Side-chain swaps in a nanobody against a VapC ribonuclease

The target was a VapC toxin family PIN domain ribonuclease from Cytophagales: MLVDTNVIIYVLNGNRELASLIHSKYAYLSVISELELLSFPKIDKKEEFVIHSFIRDMNLIELNDIIKRETIRLRRAYSLKLPDSIVAATALYLNCPLVTADSGFSRVTELDLRLVNPV

The starting binder was this nanobody, numbered sequentially along its chain: QVQLVESGGGLVQAGGSLRLSCAASGSTYIIYVMGWYRQAPGKQRELVAAITDRGDILYADSVKGRFTLSRDNAKNTVYLQMNSLKPEDTAVYYCNVDTYGDYWGQGTQVTVSS

The predicted pose of the binder on its target:
């Protein structure tokens, strides 16, 4: 499964159900999630340490030509922002479910979408 | 929510040792990270050490090699073994959980006399 940034934040804050759901050596994250997590303004030493530790334990998926082409196609076909298009394209490239709290992905009917409500 | 119970502080001479513990209770949520901060009079609270549920540990540079952090996941308890204590280690030590949250213990005083 590909896990979106919002789900990772809930896991890092102790959400047990989401942590249990994504605890797998086959859980993936997009490069977008890496960038979003580490680019928070005023990130402190503990936060940075925890995020790096978490990413090391997951499977980070970098951009490649296939993901770029899918990103362009999805952006043209749906009204997605560029980061969301990359995340969706990465899920399609992996042929795996996307786990997210963002219902905006529902309009991408090609996705195997797993919406979560962490509250 | 999470309740934190700290113990083990006290007065010790320089070069001595103390062991702090912090038990977390009252939550059905997994505690991904547990750790210790300290605050000396007139100073800002600073990170001492943090440990993830998988056992990855971060130490502040000032305590590396002297302090050892460990965790019992079954008891949701974190332990800080403090060796070779120095007067500059004198502070109130606070247990903390979660990556972004403000769940803090009451604090336990550690006083290192010269």
């Amino acid at each position: 499964m590909l896990v979106d940034t919002n789900v990772i934040i809930y896991v890092l804050n102790g959400n047990r159900e989401l942590a249990s759901l994504i605890h797998s050596k086959y859980a993936y994250l997009s490069v977008i999630s890496e960038l979003e997590l580490l680019s928070f303004p005023k990130i402190d030493k503990k936060e940075e340490f925890v995020i790096h530790s978490f990413i090391r334990d997951m499977n980070l998926i970098e951009l490649n030509d296939i993901i770029k082409r899918e990103t362009i196609r999805l952006r043209r076909a749906y009204s997605l922002k560029l980061p969301d298009s990359i995340v969706a394209a990465t899920a399609l490239y992996l042929n795996c479910p996307l786990v997210t709290a963002d219902s905006g992905f529902s309009r991408v009917t090609e996705l195997d979408l797993r919406l979560v409500n962490p509250v | 929510q999470v309740q934190l119970v700290e113990s083990g502080g006290g007065l010790v001479q320089a070069g001595g040792s103390l062991r702090l513990s912090c038990a977390a209770s009252g939550s059905t949520y997994i505690i991904y990270v547990m750790g210790w901060y300290r605050q000396a009079p007139g100073k800002q609270r600073e990170l001492v050490a943090a440990i993830t549920d998988r056992g990855d540990i971060l130490y502040a540079d000032s305590v590396k090699g002297r302090f050892t952090l460990s965790r019992d996941n079954a008891k949701n308890t974190v332990y800080l073994q403090m060796n070779s204590l120095k007067p500059e280690d004198t502070a109130v030590y606070y247990c903390n959980v979660d990556t972004y949250g403000d769940y803090w213990g009451q604090g336990t005083q550690v006083t290192v006399s010269s």

All structures and binding outcomes described here came from computation, and none was measured.

The first mutant combined I57L in the binder's CDR2 with Y100A in CDR3. Ile57 had only grazed the target's Phe49, whereas Tyr100 lay against Ile9, Leu12, Asn13 and Glu47. The mutant came out behind the starting design in the prediction. Leu57 was just as peripheral, and Ala100 merely brushed the target's Asn13 and Gly14. Losing the ring's broad contact was the likelier cost.

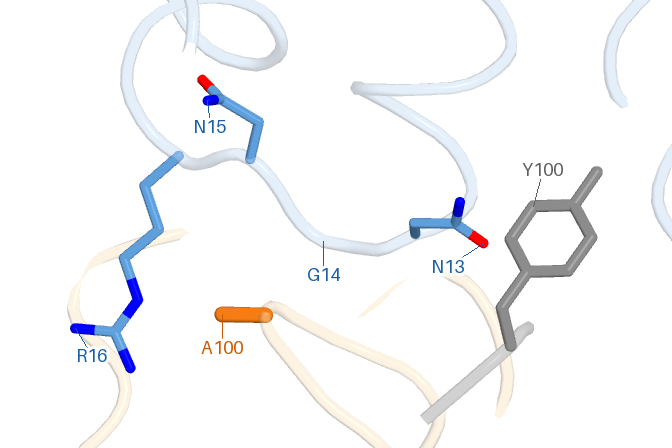
Y100A near the target's Asn13, Gly14 and Arg16, with the old side chain gray, the new one orange and target residues blue. In every panel, a dashed line is a polar contact in that particular model; the description keeps to bonds found in a majority of the models.

Y32K in CDR1 was tried with Y100D. Tyr32 had lightly touched the target's Val11 and Leu12, near the patch covered by Tyr100. Predicted affinity was far lower, and the starting design remained the current lead. No reliable binding arrangement emerged, but putting charges beside nonpolar groups, with Asp100 possibly facing the target's Glu47, may have been costly.

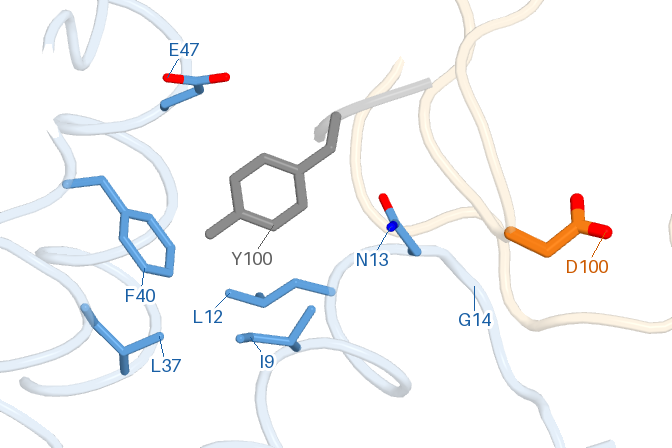
Y100D with the target's Ile9, Leu12, Asn13 and Glu47.

Another CDR3 mutant paired D98N with Y100V. Asp98 had made a backbone hydrogen bond with the target's Lys46, and Tyr100 had covered the patch around Leu12. The calculation favored this pair, which became the current lead. The binder shifted: Asn98 hydrogen-bonded to the target's Lys46 and touched Val50, while Val100 settled against Val11, Gly14 and Ala19. The binder's Tyr29 also reached the target's Ala19, Ser20 and His23. A compact nonpolar residue at 100 may have allowed a better seating, though neither swap was tested alone.

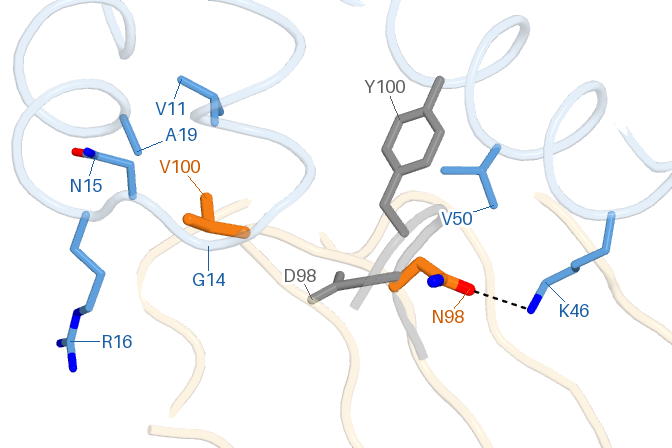
Y100V and D98N with the target's Val11, Gly14, Ala19, Lys46 and Val50.

V100N and G101L followed. Val100 had rested on the target's Val11, Gly14 and Ala19, and Gly101 had formed a backbone-to-backbone hydrogen bond with Leu12. Together the swaps were predicted to diminish binding sharply. The pose moved, Asn100 made a backbone hydrogen bond with the target's Asn13, and Leu101 only skimmed Lys46. Losing the nonpolar contact, the bond to Leu12, or both could explain the drop.

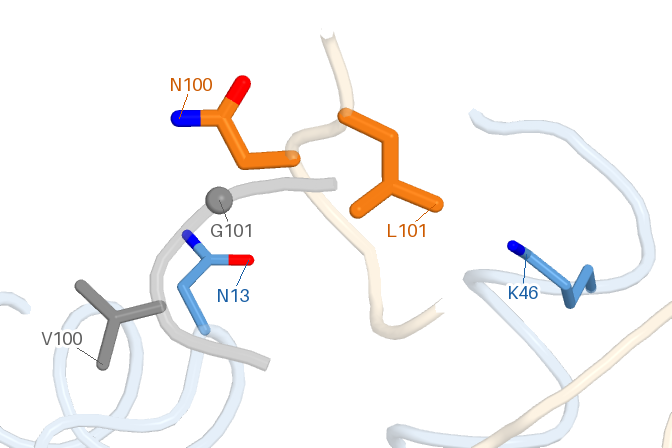
V100N and G101L with the target's Asn13 and Lys46.

N98R replaced the binder asparagine that bonded to the target's Lys46 and touched Val50. It was computed to be strongly unfavorable. Arg98 gained a salt bridge to the target's Glu47 and a hydrogen bond to the Leu12 backbone, but brought positive charge close to Lys46. The binder's Val33 and Ala50 also lost contact with that lysine, suggesting that repulsion and bulk outweighed the new bonds.

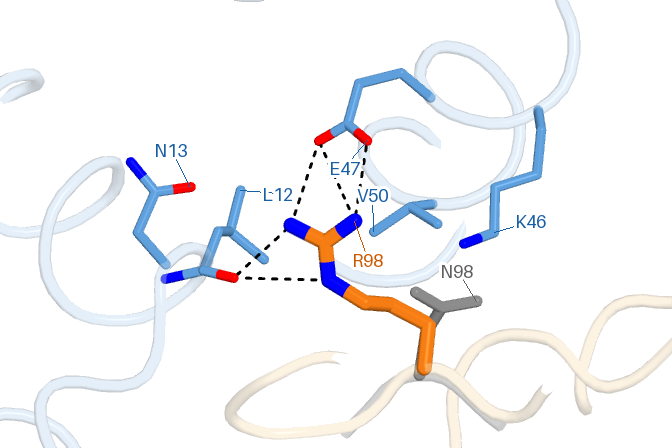
N98R with the target's Leu12, Lys46, Glu47 and Val50.

In CDR2, D53W changed an aspartate that hydrogen-bonded to the target's Ser53 while sitting near the like-charged Asp57. This mutant fell far behind the current lead in the prediction. It could not be placed on the target with confidence, so contacts offered no explanation. Tryptophan may have been too large for this polar spot.

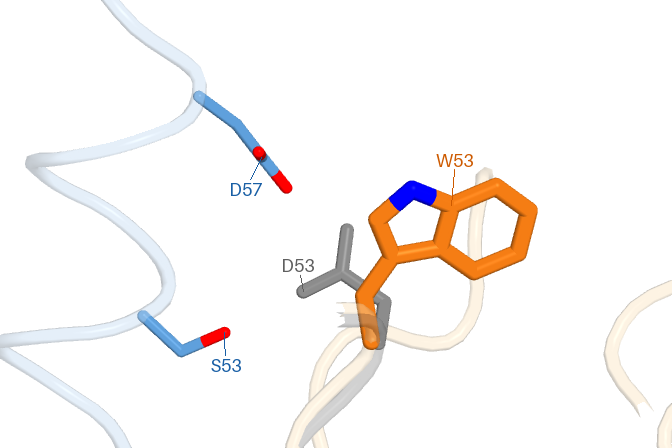
D53W with the target's Ser53 and Asp57.

D56A shortened a CDR2 residue that lay against the target's Phe49 and formed a salt bridge with Arg56. The calculation heavily disfavored it. Ala56 still touched Phe49, but the salt bridge was gone, and the binder's Tyr29 and Tyr32 lost hydrogen bonds elsewhere. Since this swap came alone, it suggested that the charge pair helped hold the binder in place.

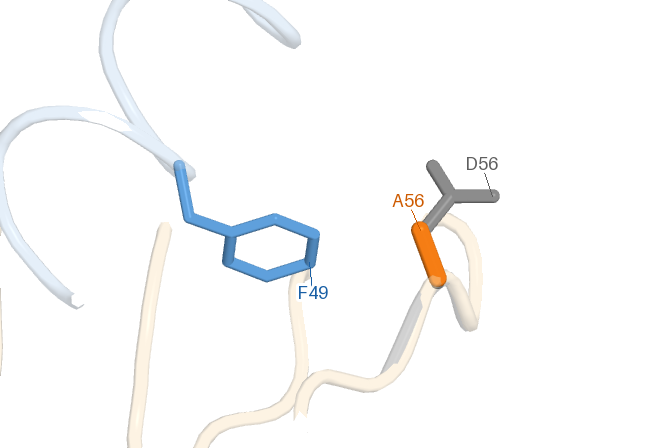
D56A beside the target's Phe49.

D56N was then combined with L58F. Asp56 had paired with the target's Arg56, and Leu58 had contacted Lys45 and Phe49. Predicted affinity was much lower. In a shifted pose, Asn56 hydrogen-bonded to the target's Arg56 and Asp57, while Phe58 kept Phe49 but lost Lys45. Neutral hydrogen bonds apparently did not replace the salt bridge, although the larger residue at 58 may have contributed.

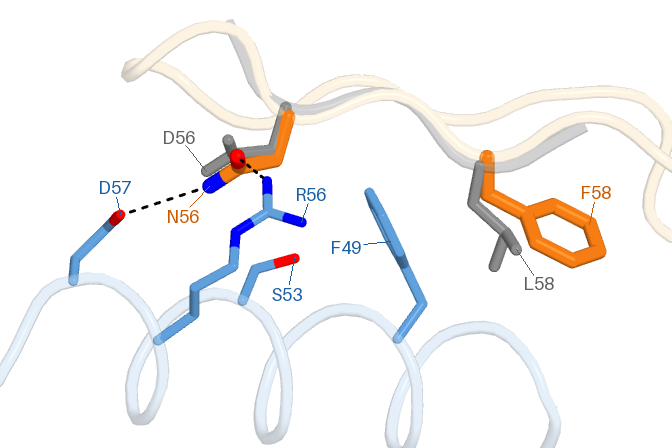
D56N and L58F with the target's Phe49, Ser53, Arg56 and Asp57.

Y29I in CDR1 came with N98Q. Tyr29 had spanned the target's Ala19, Ser20 and His23 and bonded to the Ser20 backbone, while Asn98 had bonded to Lys46. The pair was computed to be very unfavorable. Ile29 reached only the target's His23, and Gln98 kept Val50 but lost the bond to Lys46. Isoleucine probably covered less of the helix than a ring did, and glutamine may have been too long.

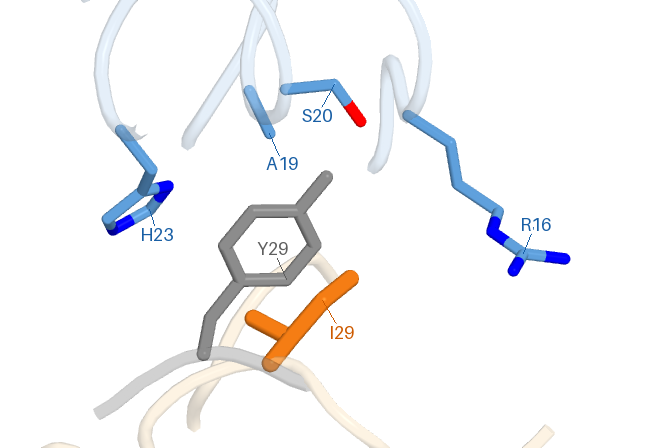
Y29I with the target's Arg16, Ala19, Ser20 and His23.

Y29F was paired with T52N in CDR2. Tyr29 had lain along the target's helix around Ser20, and Thr52 had touched Phe49 and Ser53. These swaps were predicted to boost binding, and both were carried into the current lead. Phe29 rested on the target's Arg16, Ala19 and Ser20, so the tyrosine hydroxyl seemed dispensable. Asn52 kept the threonine's contacts and added a hydrogen bond to the target's Ser53. Either change could have supplied the gain.

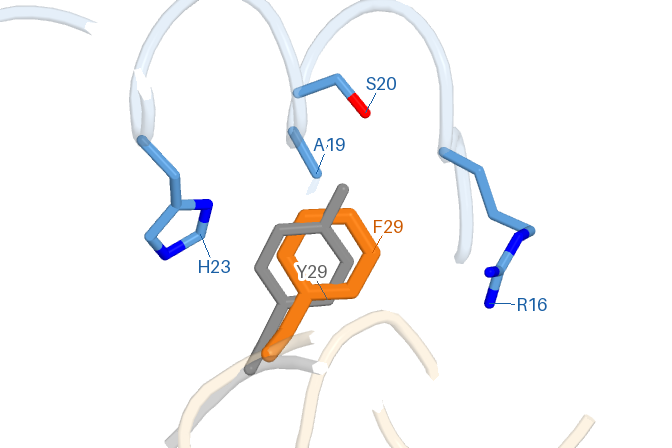
Y29F with the target's Arg16, Ala19, Ser20 and His23.

N52R next replaced that asparagine, which touched the target's Phe49 and bonded to Ser53. The mutant came out far behind in the prediction. Arg52 still bonded to the target's Ser53 and added a salt bridge to Asp57, yet the binder's Gly101 lost its backbone bond to Leu12. Accommodating the long side chain may have disturbed the fit across the interface.

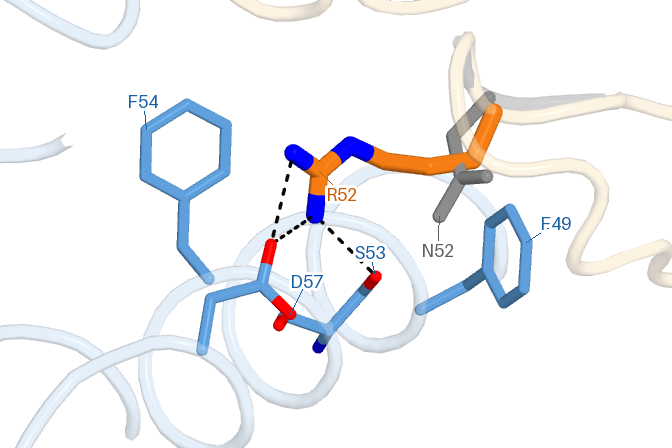
N52R with the target's Phe49, Ser53, Phe54 and Asp57.

A50V in CDR2 was tried with G101S. Ala50 had sat against the target's Lys46 and Phe49, and Gly101 had bonded to the Leu12 backbone. The calculation strongly disfavored the combination. Val50 kept the same partners, but Ser101 lost the bond and only brushed the target's Gly14 and Arg16. The loop may have needed glycine's conformational freedom, though crowding at 50 was also possible.

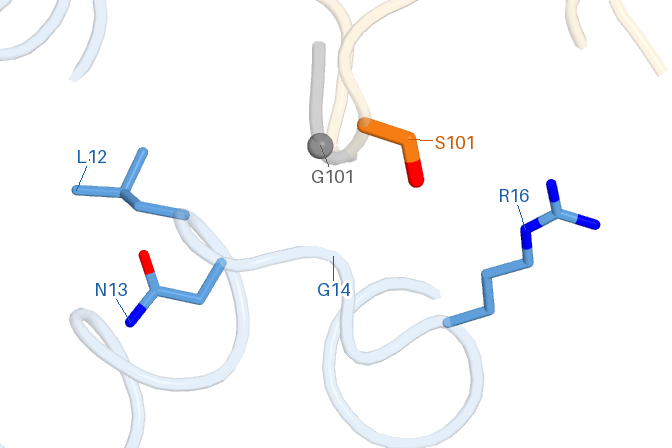
G101S with the target's Leu12, Asn13, Gly14 and Arg16.

D56Y and G101E changed the binder residues that paired with the target's Arg56 and the Leu12 backbone, respectively. Predicted affinity dropped steeply. Tyr56 touched the target's Arg56 without a salt bridge and left Phe49. Glu101 formed a salt bridge to the target's Arg16 but gave up the Leu12 bond. Both losses echoed earlier mutants, and the new charge pair apparently could not compensate.

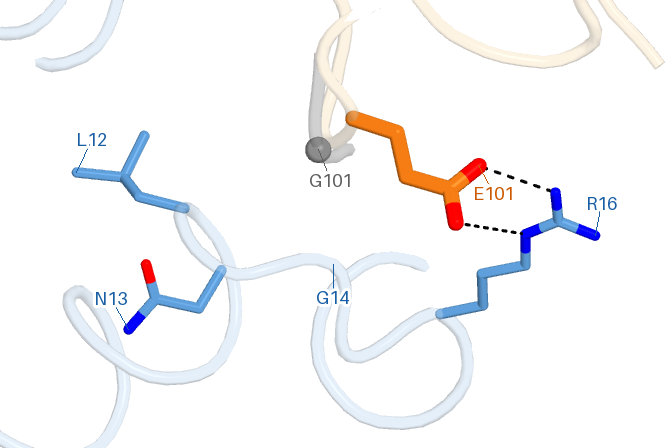
G101E with the target's Leu12, Asn13, Gly14 and Arg16.

A50M and I57L both lay in CDR2, where Ala50 contacted the target's Lys46 and Phe49 and Ile57 grazed Phe49. The mutant was computed to be unfavorable. Both new residues kept the same partners, but the binder's Leu47 and Asn98 lost their hold on the target's Lys46, which paired with the binder's Asp102 instead. Methionine's bulk may have displaced the lysine.

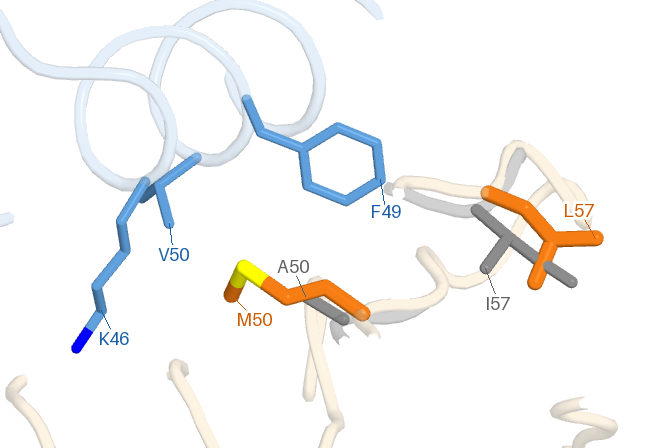
A50M and I57L with the target's Lys46, Phe49 and Val50.

Y32L altered a CDR1 tyrosine that by then lay against the target's Leu12, Val50 and Phe54. It came out ahead in the prediction and became the current lead. Leu32 contacted the target's Ser53 and Phe54, and the binder's Thr28 gained a hydrogen bond to Arg16. This swap alone accounted for the gain, perhaps because a smaller, still nonpolar side chain let CDR1 settle better.

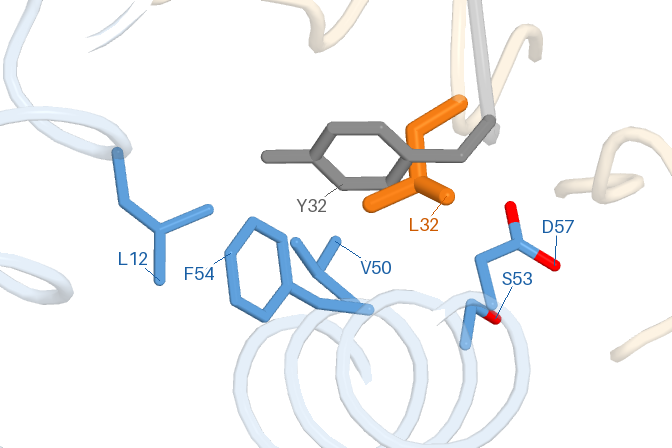
Y32L with the target's Leu12, Val50, Ser53 and Phe54.

I51P changed a CDR2 residue that had only slight contact with the target's Phe49. It was predicted to diminish binding greatly. No dependable pose was found, and so slight a contact could hardly explain the loss. Proline, which restricts the backbone and lacks an amide hydrogen, may have distorted the strand supporting CDR2.

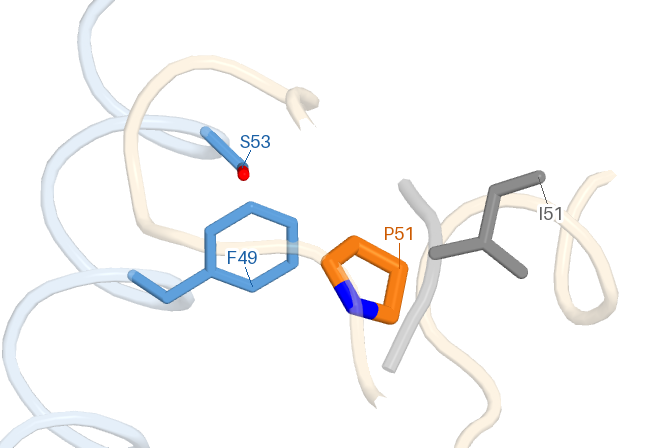
I51P with the target's Phe49 and Ser53.

F29H was combined with D53Y. Phe29 had covered the target's Arg16, Ala19 and Ser20, while Asp53 sat near the like-charged Asp57. The calculation disfavored the pair. His29 touched the target's Ala19 and His23, and Tyr53 found no stable partner. Any relief of repulsion at 53 was apparently too small to offset the added bulk there or the more polar ring at 29.

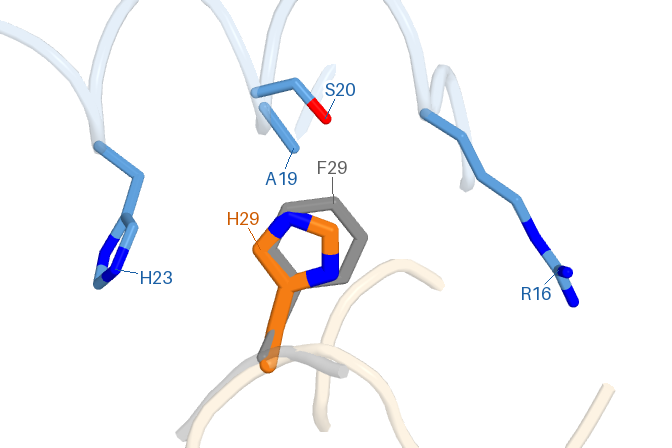
F29H with the target's Arg16, Ala19, Ser20 and His23.

The best design overall carried Y29F, Y32L, T52N, D98N and Y100V. It came out far ahead of the start in the prediction, with a confidently modelled interface: QVQLVESGGGLVQAGGSLRLSCAASGSTFIILVMGWYRQAPGKQRELVAAINDRGDILYADSVKGRFTLSRDNAKNTVYLQMNSLKPEDTAVYYCNVNTVGDYWGQGTQVTVSS

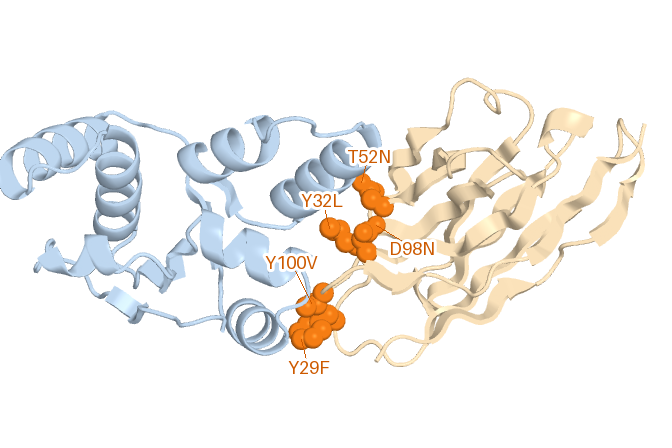
The final complex, with the target pale blue, the binder pale orange and side chains that differ from the start as orange spheres.

Along the target's stretch from Leu12 to Ser20, the predictions favored a nonpolar ring at binder position 29, a compact hydrophobic residue such as valine at 100, and glycine at 101 to bond with the Leu12 backbone. Along the target's helix from Lys45 to Asp57, they favored binder Leu32 against Phe54, Asn52 bonding to Ser53, Asp56 pairing with Arg56, and Asn98 bonding to Lys46. The binder's Val33, Ala50 and Leu58 surrounded the target's Phe49, and its Arg54 paired with Asp57.

The predictions argued against arginine at binder positions 52 and 98, a large aromatic at 53, proline at 51, and removing the negative charge at 56. Larger residues at 50, polar ones at 100 and any tested replacement of Gly101 also fared poorly, though only in paired swaps. New salt bridges were repeatedly not enough when they came at the expense of existing contacts.